User: The target is the ferrous iron transporter FeoA-like domain-containing protein from Acetoanaerobium.

Target sequence: MPLSMVSSNQEVTISDVIASAELKQKLMNMGFTKGCKLYVLQGLTKGSIMVKVRDSKVVLNASTAHKIQCS

Starting nanobody, numbered sequentially: QVQLVESGGGSVQAGGSLRLSCAASGNTSSISVMGWFRQAPGKEREGVAALNRDSGSTYYADSVKGRFTVSLDNAKNTVYLQMNSLKPEDTALYYCAAFRAINVEDPLIPEYVAYWGQGTQVTVSA

Reply: All structures and binding changes here are computed predictions, not measurements.

User: What does I102Y do in the nanobody's CDR3?

Reply: The modelled interface deteriorates. I102 nestles among target L23, L27, M30, L60 and T64. Tyrosine keeps the backbone hydrogen bonds to target V59 and N61 and reaches K26, but leaves L27 and L60, suggesting that its ring fits this hydrophobic patch poorly. Binder N103 also loses its hydrogen bond to target T64.

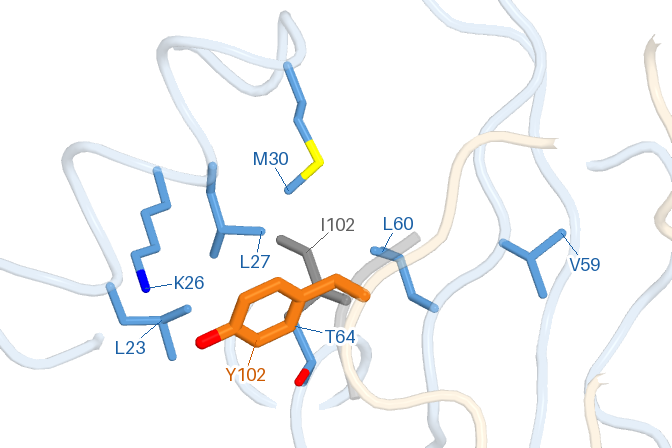
I102Y near target L23, L27, M30 and L60, with the old side chain gray, the new one orange and target residues blue. These views use one predicted model apiece and draw its polar contacts as dashes; only those that persist from model to model count as bonds in the text.

User: And F99Y+V104Y, both in CDR3?

Reply: This mutant is predicted to diminish binding sharply. Position 99 loses its faint touch on target V59, position 104 now only grazes that residue, and binder R100 leaves target M30. Either tyrosine could be responsible.

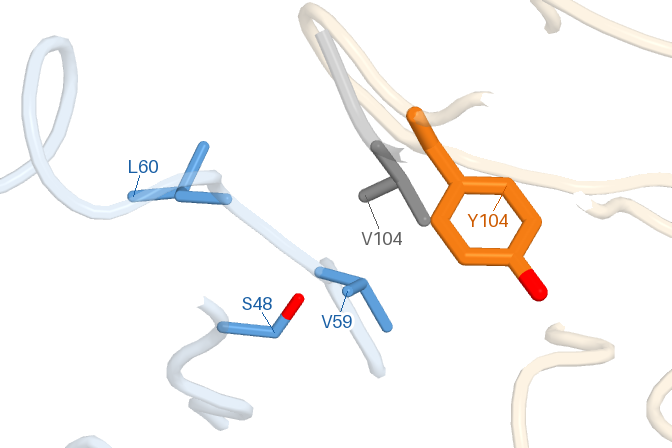
V104Y beside target S48, V59 and L60.

User: What about S30G+V104I?

Reply: The modelled interaction gets stronger, and this mutant becomes the template. Binder position 30, in CDR1, only brushes target M30 before and after. I104 keeps valine's contact with target V59 and extends to L60. That added hydrophobic contact is a plausible cause, though neither replacement is tested alone.

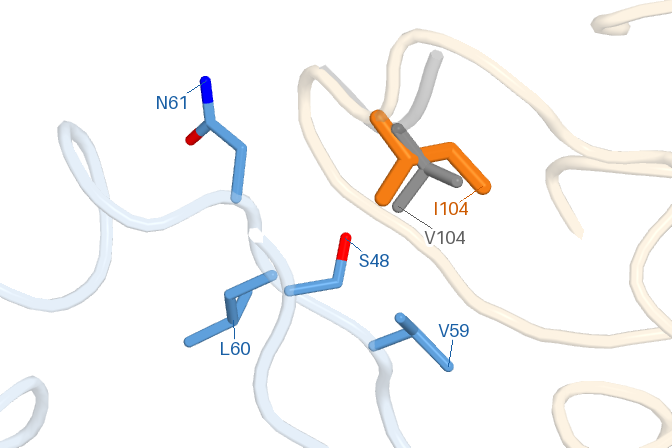
V104I beside target S48, V59, L60 and N61.

User: How does R100E+A101V fare?

Reply: It is strongly disfavored by the calculation. Position 100 keeps its backbone bond to target V59 and its contact with V58, but trades S56 for M30. V101 touches target V59 as alanine does. Binder N103 and V113 lose their backbone hydrogen bonds to target N61 and K57, so the charge reversal, the added bulk or both may shift the loop.

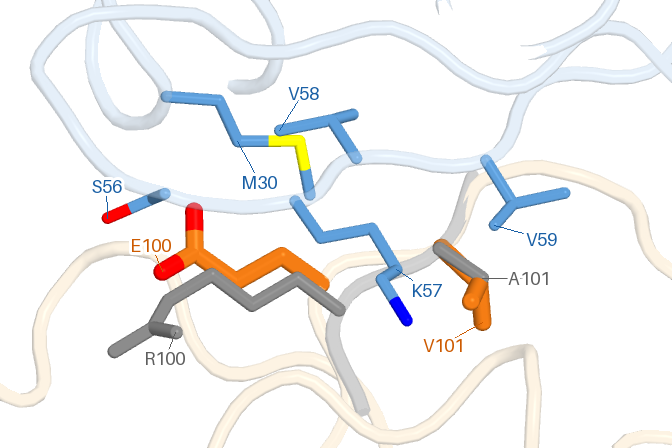
R100E+A101V with target M30, S56, V58 and V59.

User: What happens with I102L+N103H?

Reply: The pair is predicted to destabilize the complex. In the template, I102 touches target K26, L27, M30 and L60; leucine retains only L27 of these and adds L23. H103 preserves asparagine's hydrogen bonds to target N61 and T64. Leucine's different branching is therefore the likelier problem, although histidine may contribute.

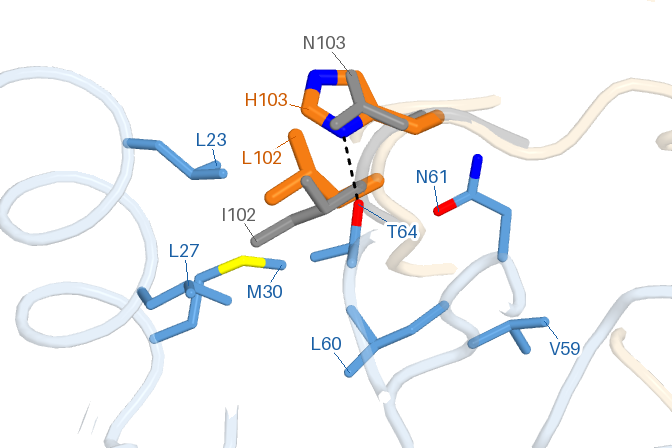
I102L+N103H with target L23, L27, N61 and T64.

User: Does E105D change anything?

Reply: The modelled interface is essentially unchanged, and the template keeps E105. Neither acidic side chain makes a lasting contact with the target, which probably explains why shortening it matters little.

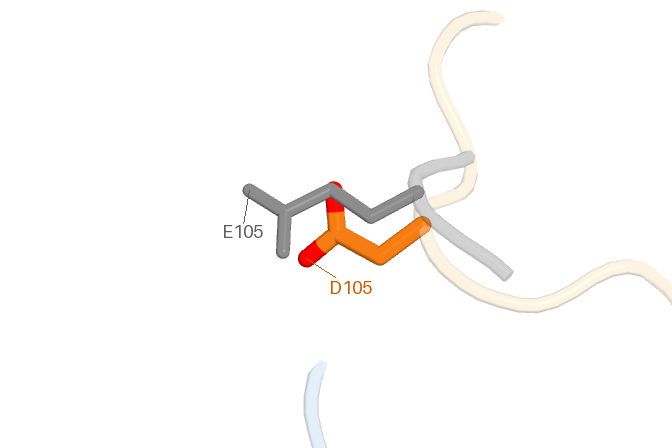
E105D, with no target residue close enough to be drawn.

User: What about A101L+I102N?

Reply: The modelled interaction gets weaker. L101 still rests against target V59, while N102 abandons the hydrophobic patch and hydrogen bonds to target T64. Binder V113 loses its bond to target K57. New polar links, from binder D54 to target K26 and from binder R100 to the backbone of target V53 and S56, apparently fail to compensate.

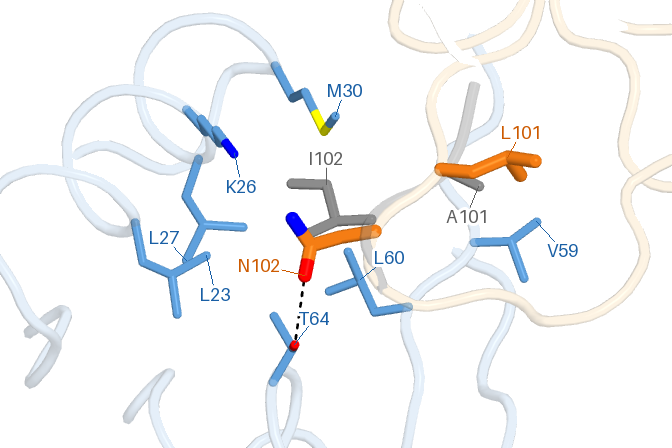
A101L+I102N with target L27, M30, V59 and T64.

User: And I102Q?

Reply: The calculation disfavors it. Glutamine keeps the backbone bonds but touches target L23 and T64 in place of K26, L27, M30 and L60. A polar amide is probably a poor partner for the nonpolar surface that isoleucine covers.

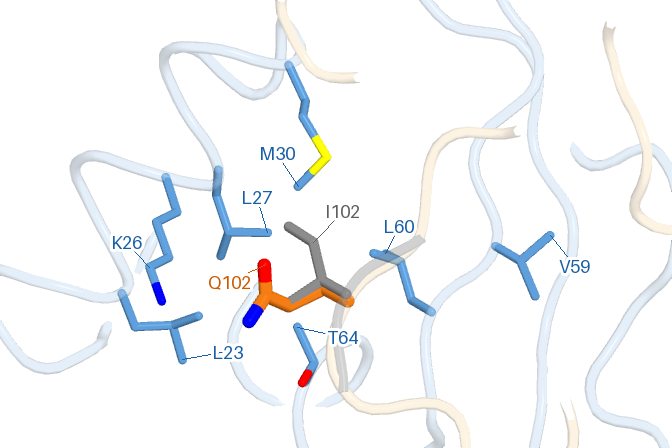
I102Q among target L23, L27, M30, L60 and T64.

User: How does I104R+Y112W compare with the template?

Reply: The modelled interface deteriorates severely. R104 gives up the contacts with target V59 and L60. W112, also in CDR3, lies against target S48 and V59 but lacks tyrosine's hydrogen bond to S48. Binder A101 and N103 lose links to target V59 and N61, despite polar gains elsewhere. A charge at a hydrophobic site may be costly, but the two effects cannot be separated.

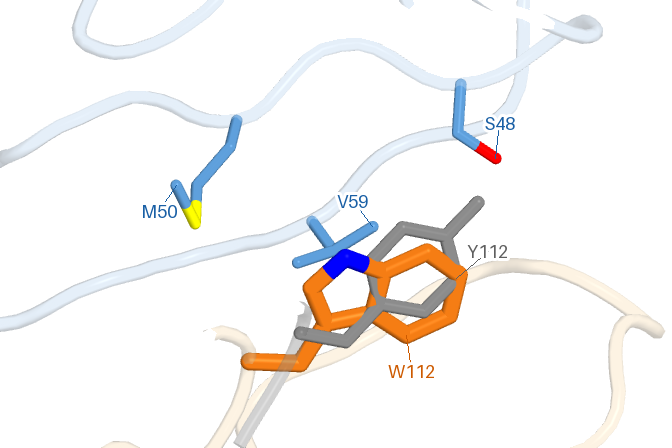
Y112W beside target S48, M50 and V59.

User: What does I102N do by itself?

Reply: It is predicted to diminish binding greatly. Asparagine again exchanges the hydrophobic contacts for a hydrogen bond to target T64, and binder N103 loses its own bond to that residue. A101L+I102N suffers less, so L101 may cushion the loss in that setting.

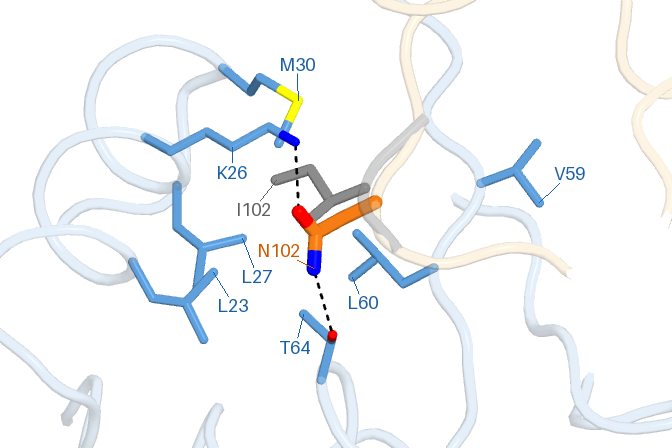
I102N among target L27, M30, L60 and T64.

User: And S32R+Y112A?

Reply: This mutant is heavily disfavored by the calculation, which cannot place it reliably on the target. In the template, S32 in CDR1 skims target M30, and Y112 engages target S48 and V59. Removing the ring or adding a bulky arginine could each matter, but no dependable new contacts settle it.

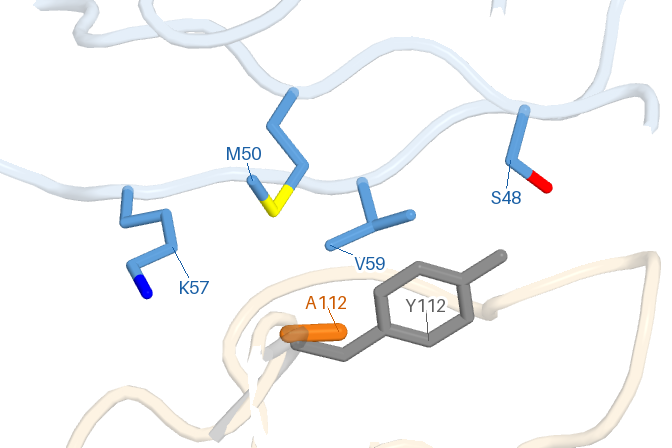
Y112A laid onto the template's pose, near target S48, M50, K57 and V59.

User: What is the outcome for I102D?

Reply: The modelled interaction weakens. Aspartate forms a salt bridge with target K26, as does binder D54, and hydrogen bonds to target T64 while binder N103 loses that bond. Contacts with target L27, M30 and L60 disappear, suggesting that charge pairing cannot replace the hydrophobic fit.

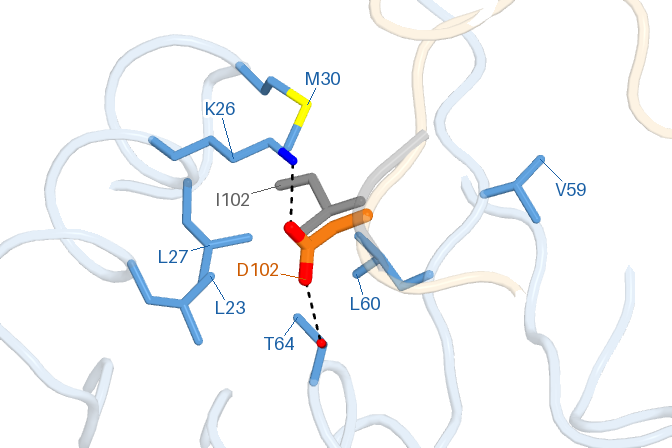
I102D among target K26, L27, M30 and T64.

User: And I102P?

Reply: It is predicted to destabilize the complex substantially. Proline still touches target M30 and L60, but the backbone hydrogen bonds to V59 and N61 vanish, and binder I104 loses both those target neighbors it rests on, V59 and L60. Proline has no backbone NH and restricts the chain's shape, which likely disrupts pairing with the target strand.

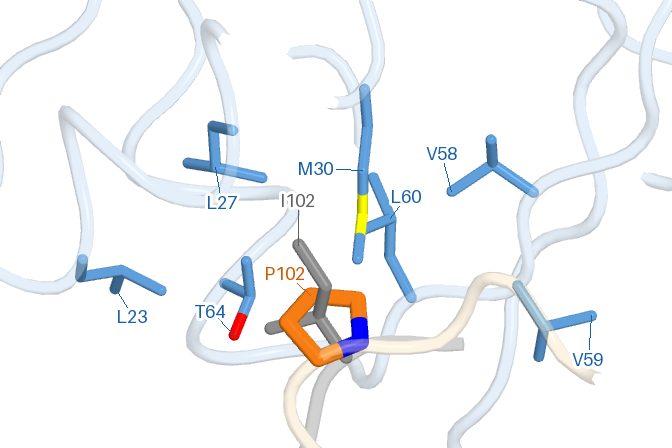
I102P near target M30, V59 and L60.

User: What does A114E do?

Reply: It is predicted to boost binding and joins the template. Alanine, late in CDR3, has no persistent target contact. Glutamate reaches target K57, lying against it and hydrogen bonding to its backbone. This added anchor probably explains the gain; no salt bridge is predicted, despite the opposite charges.

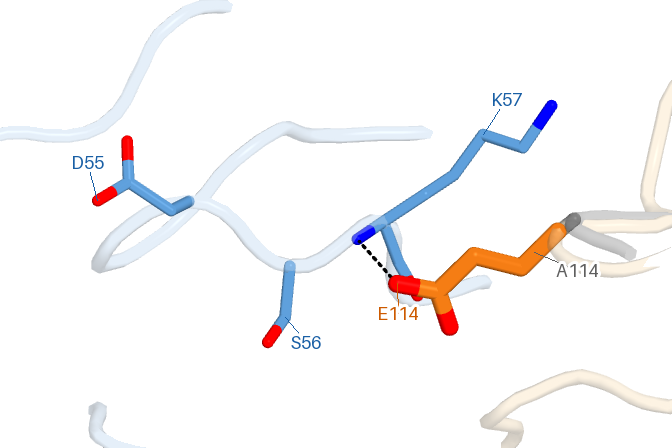
A114E beside target D55, S56 and K57.

User: How about E111F+V113H?

Reply: The modelled interface deteriorates markedly. F111 keeps the backbone hydrogen bond to target K57 and adds contacts with Q42 and M50, but H113 loses valine's bond to K57. Binder R100 and I104 also leave target S56 and L60. The new aromatic contacts may come at the expense of the loop's overall fit.

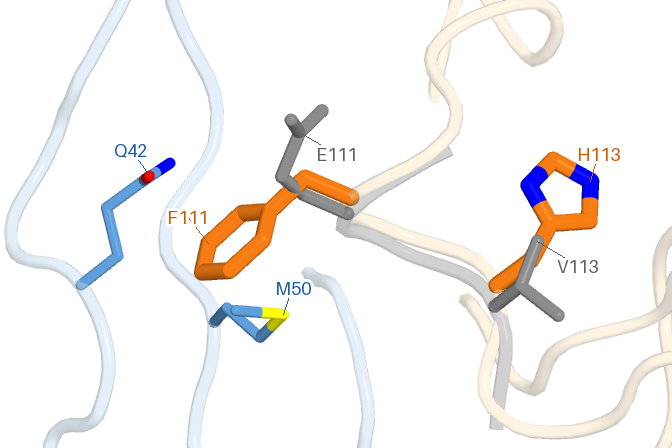
E111F+V113H with target Q42 and M50.

User: And I102P+I104M?

Reply: The calculation strongly disfavors it and finds no trustworthy binding arrangement. Both replaced isoleucines touch target L60 in the template. Proline alone is already very damaging in the predictions, so it could account for this, leaving methionine's effect unknown.

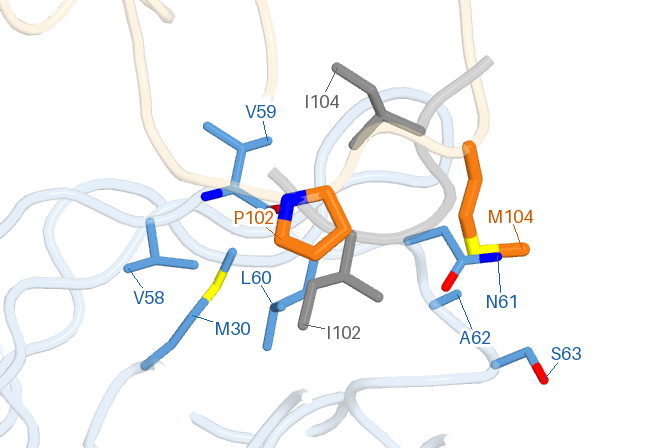
I102P+I104M laid onto the template's pose, near target M30, V59, L60 and N61.

User: What happens with I102V+V113A?

Reply: Predicted binding stays about level, and the template is retained. V102 keeps the backbone bonds and target M30 and L60, trading K26 and L27 for T64. Valine branches like isoleucine, which may preserve the fit. A113 still bonds to target K57 through the backbone, and binder R100 gains contact with target M30.

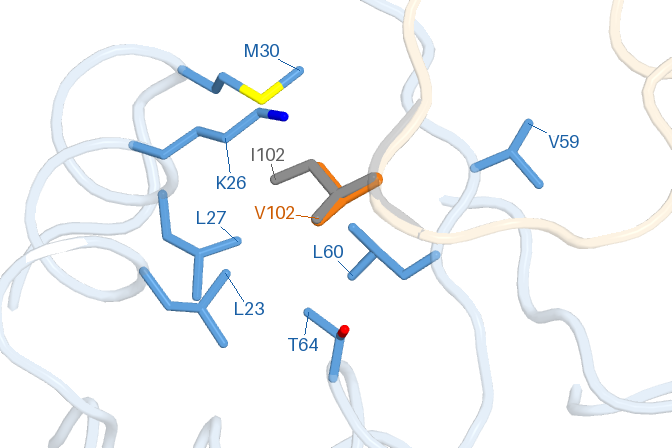
I102V among target L27, M30, L60 and T64.

User: And I104S+E114Y?

Reply: The modelled interaction gets much weaker. Small, polar S104 loses target L60 and only grazes S48 and V59. Y114 lies against target S56 and K57, but hydrogen bonds to the backbone of D55 instead of K57. Both positions change their contacts, so neither can take the blame alone.

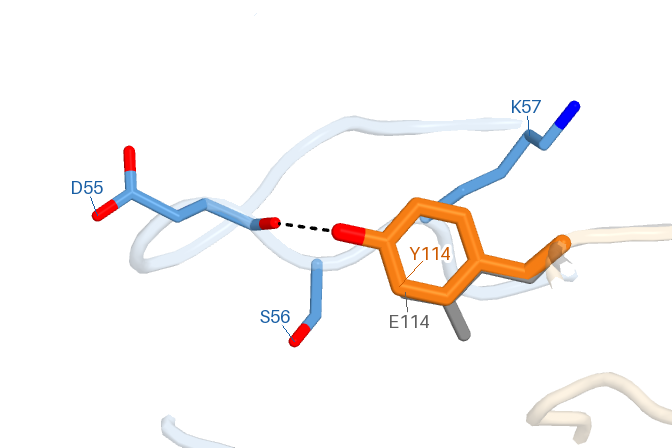
E114Y beside target D55, S56 and K57.

User: Which design is best overall, and what does this target want?

Reply: The best carries S30G+V104I+A114E. Its modelled interface is confident and far better than the starting one.

Final sequence: QVQLVESGGGSVQAGGSLRLSCAASGNTSGISVMGWFRQAPGKEREGVAALNRDSGSTYYADSVKGRFTVSLDNAKNTVYLQMNSLKPEDTALYYCAAFRAINIEDPLIPEYVEYWGQGTQVTVSA

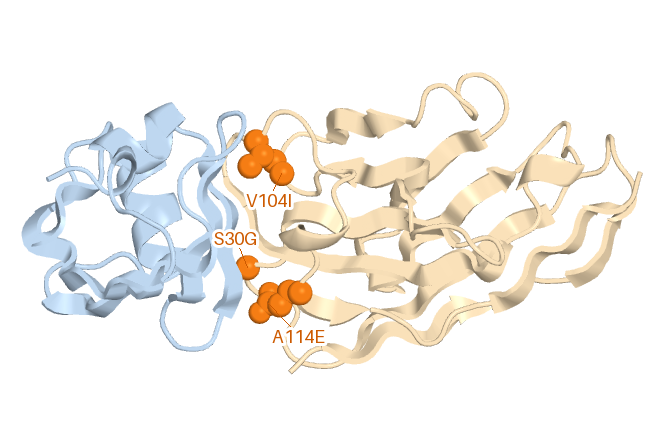
The final complex, with the target pale blue, the binder pale orange and side chains that differ from the start as orange spheres.

The predictions favor a CDR3 that follows the target strand from K57 to N61, with backbone hydrogen bonds from binder positions 100, 102, 103, 111 and 113. At 102 they favor a branched hydrophobic side chain against target M30 and L60: isoleucine, or valine as seen alongside V113A. They also favor isoleucine at 104 over target V59 and L60, and glutamate at 114 reaching the backbone of target K57. Binder R100, A101, N103 and Y112 complete the interface, though their side chains are never tested singly.

The calculation disfavors proline, tyrosine and polar or acidic residues at 102, as well as the paired mutants with tyrosine, arginine or serine at 104. Extra salt bridges to target K26 do not rescue designs that lose hydrophobic contact or backbone pairing.